The binder covered a patch of bacterial methylmalonyl-CoA epimerase made up of a helix, a neighboring strand and the loops beside them. Acidic side chains lined the start of the helix, two arginines lay along the strand, and an isoleucine and a leucine offered a nonpolar surface between them.

Target sequence: MIGKLNHIAIIVGDLEAAIERFHQLFGARLLEREFLDESQTDVAVLDLNGVHVELLSSPDETSRVGRILRERGEGVHHLSFHTDHIEAELERLHRKGVRLLDERPRRGLHGRKIAFLDPTSTDGVLIELVQEPESDHQ

The binder was a nanobody of 118 residues, which began as: QWQLVESGGGLVQAGGSLRLSCTASGFTYDDYYAGWYRQTAGNEREWVAFIYGEDAIHYADSVKGRFTISRDNAKNTVYLQMNSLKPEDTAVYYCATRLKTEPGTWSWGQGTPVTVSS

Predicted complex (target, then binder):
């Protein structure tokens, strides 16, 4: 079963300027700041009153994010929803006729499992499912 | 790329304080973003604090209330005041800066080790 909204992902041209702007305009607080070498993706996670906004950019015009930025510009990229059982949820959605961009989960930020649905099945909105890894702090 | 020189690391007892400095050589900045990361052996670097503007200062939850980032633009220097240090703060600390006019172009220091003994 799909749970709460995990984050809204937004592609921006200048990541630091966007962090500054979201703080100045809306009081957004920076939670995480990373660069993902494999995908050449510059990432910032903001907390905006309990909603996570994931800002994405890339210095590499040939990267996935870089190509989107060049071809489509800045803007909302996807909505991500939590699930406790991503494999079961993908199977359930597939049985309901939903097309999947990812038939099996892949590894996302911080060891999360992620999978994208095909936006042709969701009114043009790119939907990500995310399963958080189990914490071992008790 | 310009070079960043970190200083101020060392050995300190828990509860103590250190002040890290990061100075850019050869240039004077008017507009730049700056921050600090730290890394323990076998782990990914984690961000610690960023300063994106006069009132756009952010801290990781693990250091909030104990660490203060600041900068002196006349000296091209960024500071990290670390108070109430804990053994968990033991790491190599790296500074990073970026000119506002050069998206995606960060400069990094070589790192300064900090050891907090119990």
């Amino acid at each position: 079963m799909i749970g709460k909204l995990n984050h809204i992902a937004i592609i921006v041209g200048d990541l630091e300027a966007a962090i500054e702007r979201f703080h100045q305009l809306f009081g957004a607080r920076l939670l995480e700041r990373e660069f993902l070498d494999e995908s050449q993706t510059d990432v910032a996670v903001l907390d905006l009153n309990g909603v996570h906004v994931e800002l994405l950019s890339s210095p590499d015009e040939t990267s996935r994010v870089g190509r989107i930025l060049r071809e489509r510009g800045e803007g909302v990229h996807h909505l991500s929803f939590h699930t406790d059982h991503i494999e079961a949820e993908l199977e359930r959605l597939h049985r309901k006729g939903v097309r999947l961009l990812d038939e099996r989960p892949r590894r996302g930020l911080h060891g999360r499992k992620i999978a994208f649905l095909d936006p042709t099945s969701t009114d043009g909105v790119l939907i990500e499912l995310v399963q958080e890894p189990e914490s071992d702090h008790q | 790329q310009w070079q960043l020189v970190e200083s101020g690391g060392g050995l300190v007892q828990a509860g103590g304080s250190l002040r890290l400095s990061c100075t850019a050589s050869g240039f004077t900045y008017d507009d730049y973003y700056a921050g600090w990361y730290r890394q323990t052996a076998g782990n990914e670097r984690e961000w610690v604090a960023f300063i994106y503007g006069e009132d756009a200062i952010h801290y990781a939850d693990s250091v909030k209330g104990r660490f203060t980032i600041s900068r002196d633009n006349a000296k091209n220097t960024v500071y990290l005041q670390m108070n109430s240090l804990k053994p968990e703060d033991t790491a190599v600390y790296y500074c990073a800066t970026r000119l506002k006019t050069e998206p995606g172009t960060w400069s990094w220091g070589q790192g300064t080790p900090v050891t907090v003994s119990s």

Numbering runs sequentially along each chain, without an antibody scheme. All structures and changes in binding described here came from computation, not measurement.

In the starting model, the binder's CDR1 and CDR3 loops faced the target's acidic Asp14, Glu16 and Glu20, while CDR2 and the nearby framework reached from the helix across to the strand. Each mutant was made from the baseline, the best design at that point, and compared with it.

## Mutant 1: Tyr52Phe

Predicted binding after Tyr52Phe was better than that of the starting design. In CDR2, the tyrosine had rested against the target's Glu16, Ile19, Glu20 and Leu30, and phenylalanine kept all but Leu30. The binder's His58 gained contact with target Ile19, while a few contacts elsewhere fell away. The hydroxyl had no hydrogen bond to the target, so removing it may have spared the cost of burying a polar group. Phe52 was carried forward.

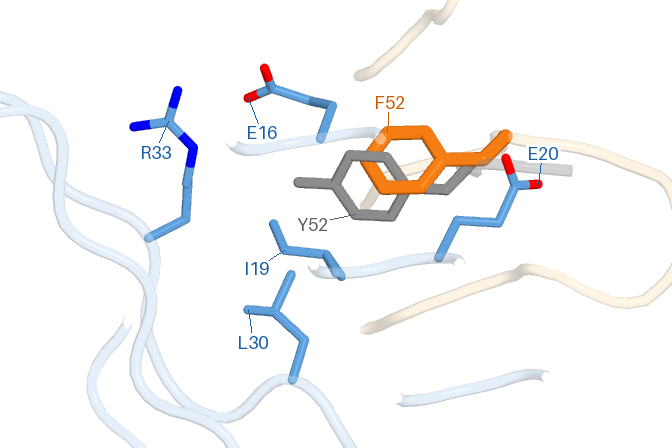
Tyr52Phe, with the old side chain in gray, the new one in orange, and target residues Glu16, Ile19, Glu20, Leu30 and Arg33 in blue. Here and below, any dashes link polar atoms that lie close in one sampled model; only those that persist from model to model count as bonds in the text.

## Mutant 2: Tyr33Val

With Tyr33Val, binding was expected to fall far below the baseline. Both side chains touched target Glu16 from CDR1, but with valine the binder shifted, gaining framework contacts while its Phe50 and Phe52 lost the target's Leu30 and Ile19, respectively. The large ring probably helped seat the binder, and it stayed.

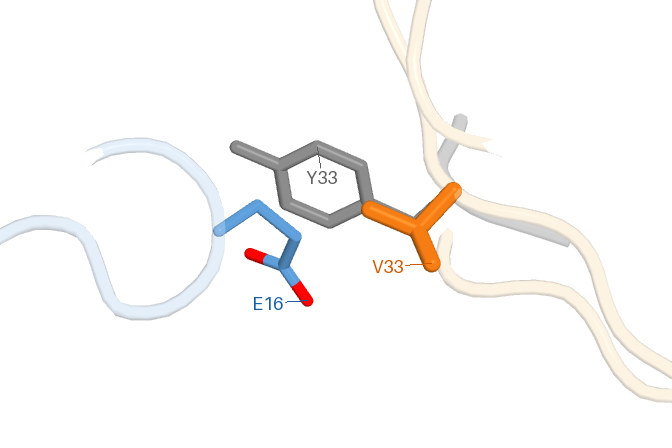
Tyr33Val beside target Glu16, with the old binder laid onto the new pose.

## Mutant 3: Arg98His and Trp106Asn

Following Arg98His and Trp106Asn, the modelled complex showed severely impaired binding. In CDR3, Arg98 had formed salt bridges with the target's Asp14 and Glu16, and Trp106 had lain against Glu16. The mutant could not be placed reliably on the target. It gave up both a positive charge and a broad ring, so neither substitution alone could be blamed.

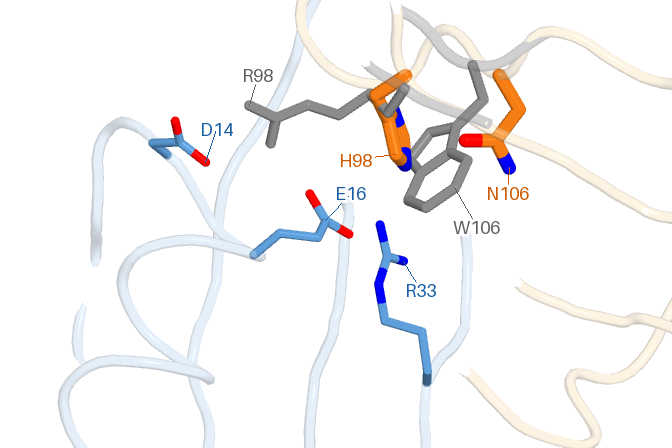
Arg98His and Trp106Asn laid onto the earlier pose, near target Asp14, Glu16 and Arg33.

## Mutant 4: Arg98Tyr

The computed effect of Arg98Tyr was a large drop in target engagement. No dependable binding position emerged, even with the binder's Trp106 intact. Tyrosine is bulky and can donate a hydrogen bond, but it cannot form arginine's salt bridges to target Asp14 and Glu16, which suggested that charge mattered here.

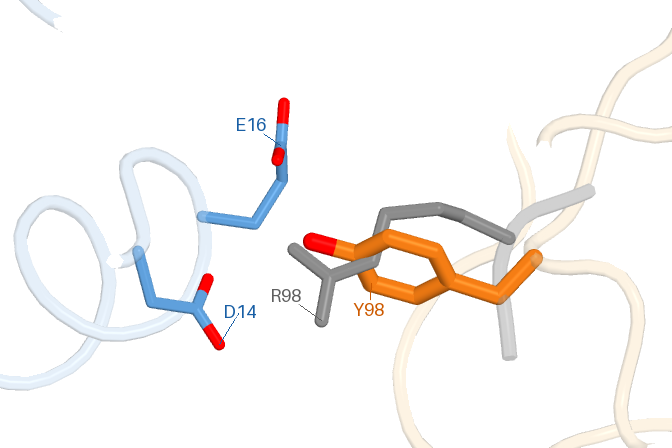
Arg98Tyr overlaid on the earlier pose, with target Asp14 and Glu16.

## Mutant 5: Lys100Ser

Predicted affinity following Lys100Ser turned out much lower. This CDR3 lysine had paired with target Glu20 in the starting design, but in the baseline it only grazed Asp14. That slight contact did not explain why the serine mutant lacked a clear placement. Longer-range attraction to the acidic patch was one possibility.

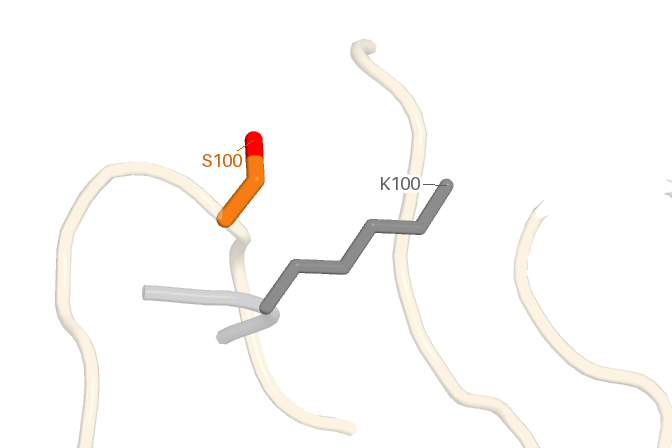
Lys100Ser laid onto the earlier pose, with no target residue close enough to draw.

## Mutant 6: Tyr33Asn and Phe50Tyr

There was reason to expect that Tyr33Asn with Phe50Tyr made binding weaker. Asn33 hydrogen-bonded to target Glu16, where tyrosine had packed. In CDR2, Tyr50 kept phenylalanine's contacts with target Leu30 and Arg33 and added hydrogen bonds to Glu16 and Arg33. However, the binder moved, and its His58 lost the target's Ile19 and His23. The new bonds apparently did not repay the lost packing, and neither substitution was kept.

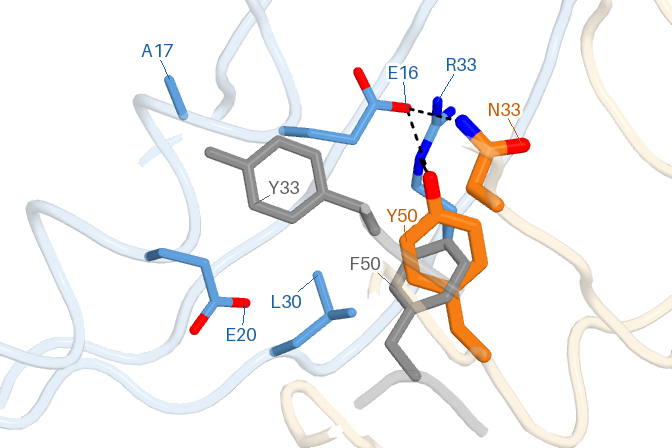
Tyr33Asn and Phe50Tyr among target Glu16, Ala17, Glu20, Leu30 and Arg33.

## Mutant 7: Phe50Glu and Trp106His

Modelled binding after Phe50Glu and Trp106His was far worse than the baseline's, with no trustworthy arrangement of the complex. A carboxylate replaced the ring that had covered target Leu30 and Arg33, and a smaller ring replaced the tryptophan against target Glu16. Either could have been costly, and the pair did not separate them.

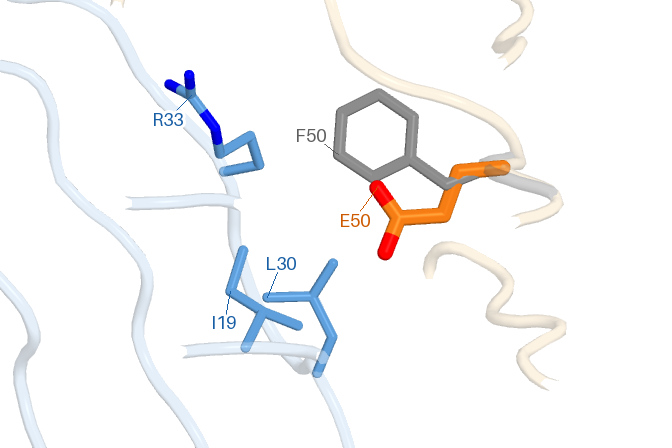
Phe50Glu overlaid on the earlier pose, near target Ile19, Leu30 and Arg33.

## Mutant 8: Tyr33Asp

Once Tyr33Asp was introduced, binding was expected to decrease sharply. Tyrosine had leaned on target Glu16, whereas the mutant found no convincing fit. Like valine and asparagine, aspartate removed the ring, and its negative charge probably added repulsion from the helix's glutamates.

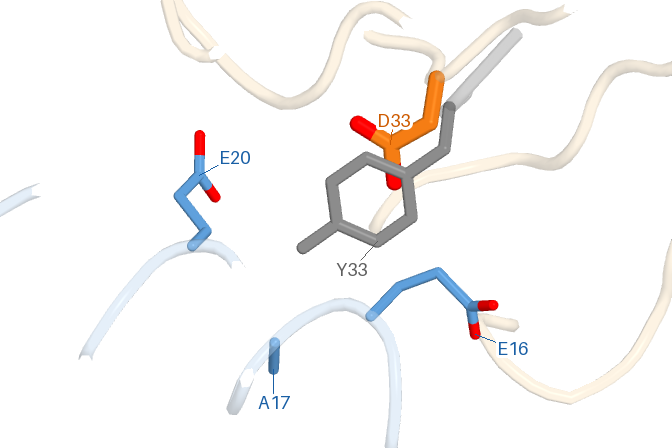
Tyr33Asp laid onto the earlier pose, with target Glu16, Ala17 and Glu20.

## Mutant 9: His58Phe

Following His58Phe, the complex showed improved predicted binding. This CDR2 position touched the target's Ile19, His23 and Leu30 both before and after. With the partners unchanged, the gain plausibly came from chemistry: phenylalanine gives up water more readily than histidine and suits a largely nonpolar surface. Phe58 joined Phe52 in the baseline.

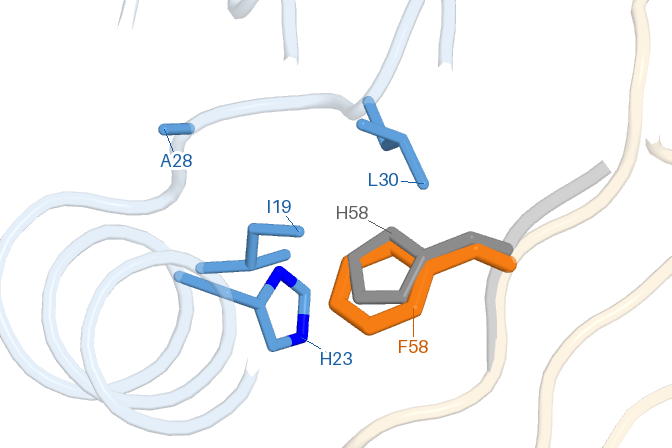
His58Phe among target Ile19, His23, Ala28 and Leu30.

## Mutant 10: Ala56Ser and Lys100Arg

The joint effect of Ala56Ser and Lys100Arg was an improvement in computed target engagement. In CDR2, alanine had only brushed the helix, while serine packed against target Glu20 and hydrogen-bonded to Gln24. Arg100 exchanged lysine's glancing contact with target Asp14 for a salt bridge to Glu20. The binder's Trp47 also reached target Glu32, and its Asp55 gained a backbone hydrogen bond with Gln24. Either substitution might have supplied the benefit, and both were carried forward.

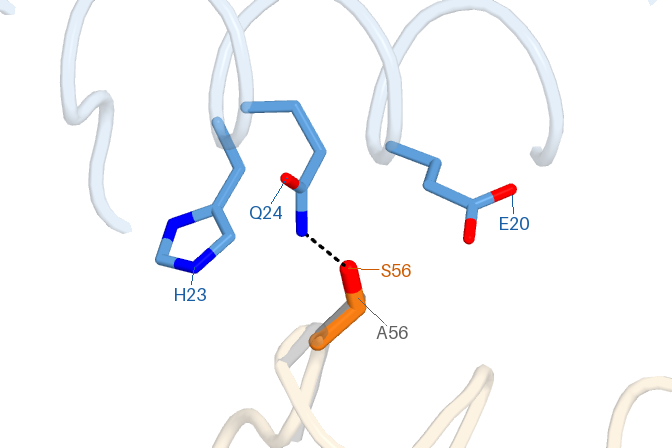
Ala56Ser beside target Glu20, His23 and Gln24.

## Mutant 11: Ser56Ile

Predicted affinity following Ser56Ile came out about the same. Isoleucine gave up serine's hydrogen bond to target Gln24 but lay against Glu20, His23 and Gln24. The binder's Asp55 lost both backbone hydrogen bonds, and its Arg98 lost some packing. Broader contact may have offset these losses, and the baseline kept serine.

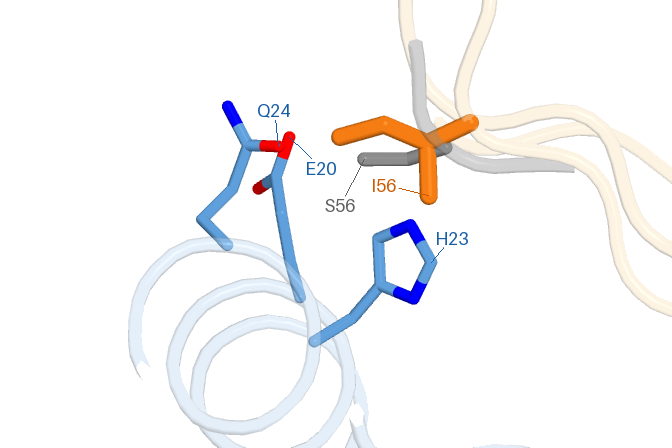
Ser56Ile with target Glu20, His23 and Gln24.

## Mutant 12: Phe58Leu

Phe58Leu was expected to make binding much weaker. Leucine still touched the target's His23 and Leu30 but no longer reached Ile19, and the binder's Trp47, Asp55 and Arg98 each lost a contact. Histidine and phenylalanine had both spanned all three target residues, so the site seemed to need a flat ring's shape and reach as well as nonpolar character.

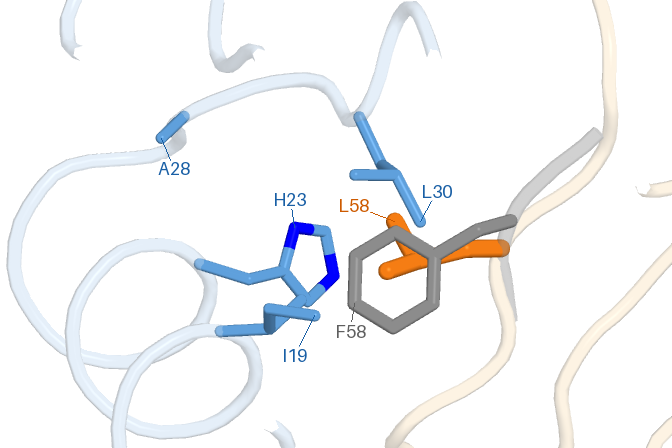
Phe58Leu among target Ile19, His23, Ala28 and Leu30.

## Mutant 13: Trp106His

Computed binding after Trp106His alone was far poorer than the baseline's. Tryptophan had rested on target Glu16, and with histidine the binder's position became uncertain. Earlier changes here had come in pairs, but this one showed that the position mattered by itself, perhaps because a small ring could not cover the same surface or support CDR3.

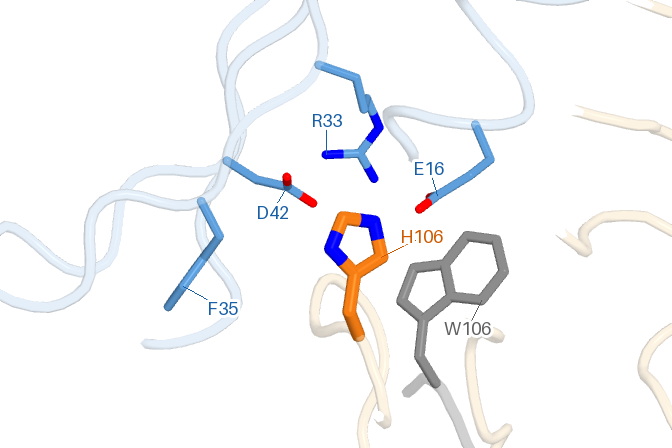
Trp106His near target Glu16, Arg33, Phe35 and Asp42.

## Mutant 14: Ser56Asp

With Ser56Asp, binding was expected to drop steeply. Serine had contacted target Glu20 and Gln24, and the mutant yielded no reliable complex. Since this position had accommodated alanine, serine and isoleucine, size was a less likely cause than a negative charge next to Glu20.

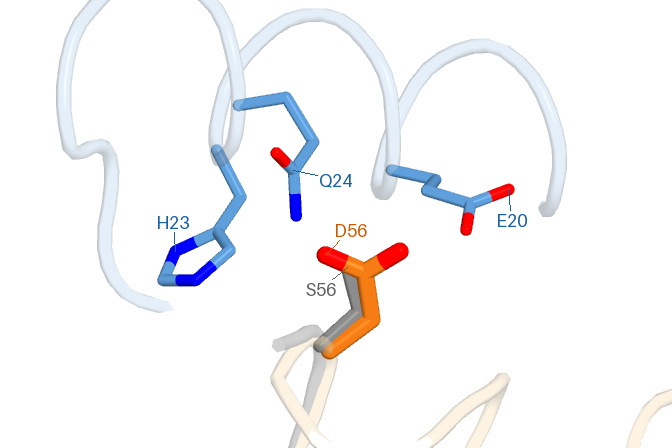
Ser56Asp overlaid on the earlier pose, with target Glu20, His23 and Gln24.

## Mutant 15: Tyr33Asp

Following Tyr33Asp, now made in the newer baseline, predicted binding was again severely impaired. Here tyrosine had both packed against target Glu16 and hydrogen-bonded to Glu20, and the mutant could not be positioned with confidence. The intervening gains apparently could not compensate for a short acid facing two glutamates.

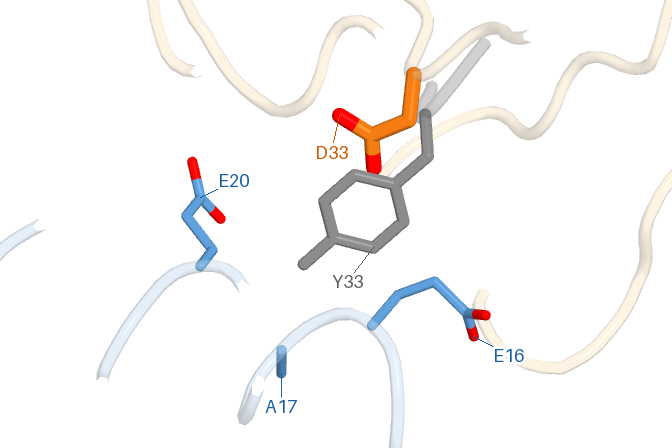
Tyr33Asp laid onto the earlier pose, beside target Glu16, Ala17 and Glu20.

## Mutant 16: Arg98Asn

The modelled effect of Arg98Asn was greatly reduced target engagement, with no clear binding geometry. Asparagine is polar but short and neutral, a poor stand-in for a residue bridging target Asp14 and Glu16. Together with the histidine and tyrosine mutants, this pointed to a need for a long, positive side chain.

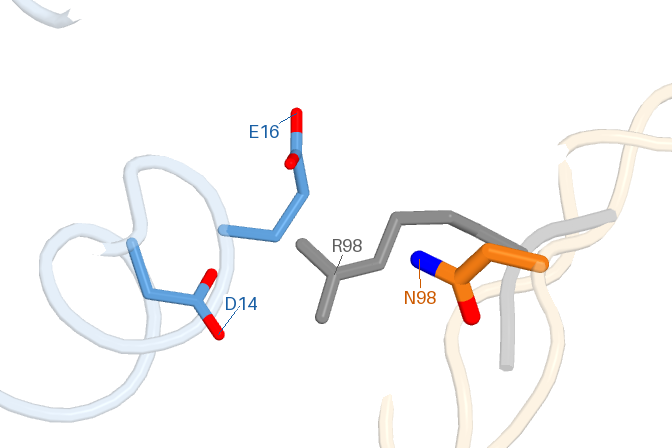
Arg98Asn overlaid on the earlier pose, near target Asp14 and Glu16.

## Mutant 17: Asp55Ile

Predicted affinity following Asp55Ile turned out far lower, and the binder had no secure placement. This CDR2 aspartate had engaged target His23 and Gln24 through backbone hydrogen bonds, so the contacts did not readily explain the importance of its side chain. Aspartate often favors tight turns, and branched isoleucine may have distorted the loop.

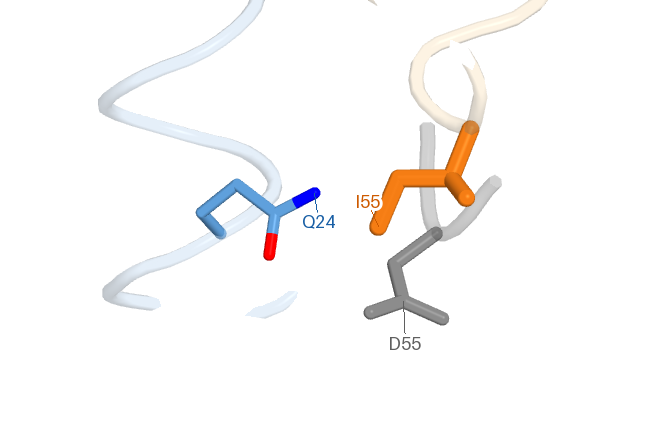
Asp55Ile beside target Gln24.

## Mutant 18: Phe50Glu and Phe58Met

There was reason to expect much weaker binding from Phe50Glu with Phe58Met. Both rings had rested on target Leu30, with Phe50 also meeting Arg33 and Phe58 meeting Ile19 and His23. No credible complex emerged with a charge and a flexible chain in their places. Lost aromatic packing was a likely cause, though each substitution's share remained unknown.

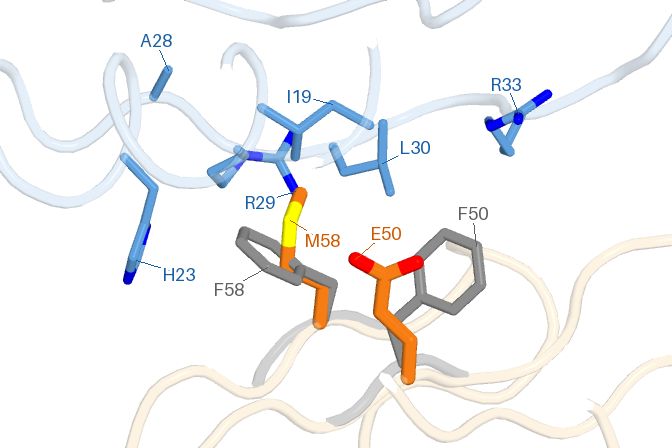
Phe50Glu and Phe58Met laid onto the earlier pose, with target Ile19, His23, Ala28, Arg29, Leu30 and Arg33.

## What this target wanted from a binder

The best design overall was mutant 10, carrying Tyr52Phe, Ala56Ser, His58Phe and Lys100Arg. It was predicted to bind far better than the starting design, and its interface was modelled with confidence.

Final sequence: QWQLVESGGGLVQAGGSLRLSCTASGFTYDDYYAGWYRQTAGNEREWVAFIFGEDSIFYADSVKGRFTISRDNAKNTVYLQMNSLKPEDTAVYYCATRLRTEPGTWSWGQGTPVTVSS

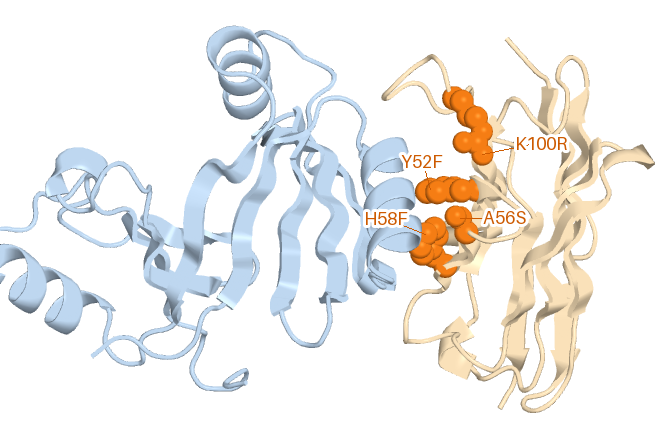
The whole final complex, with the target in pale blue, the binder in pale orange and the side chains that differ from the start as orange spheres.

The predictions favored aromatic rings over the target's Ile19 and Leu30, supplied by phenylalanines at binder positions 50, 52 and 58, with the untested Trp47 alongside. Facing the acidic Asp14, Glu16 and Glu20, they favored long, positive side chains at binder positions 98 and 100, both arginine in the best design, and the large rings of Tyr33 and Trp106. Near the target's His23 and Gln24, they preferred aspartate to isoleucine at binder position 55 and accepted either serine or isoleucine at 56.

The changes to avoid, by the same predictions, were acids at binder positions 33 and 56, loss of positive charge at 98 or 100, and smaller or nonaromatic replacements for the interface rings. Extra hydrogen bonds did not guarantee better predicted binding: the favored designs kept rings on the nonpolar patch and positive charge beside the acidic one.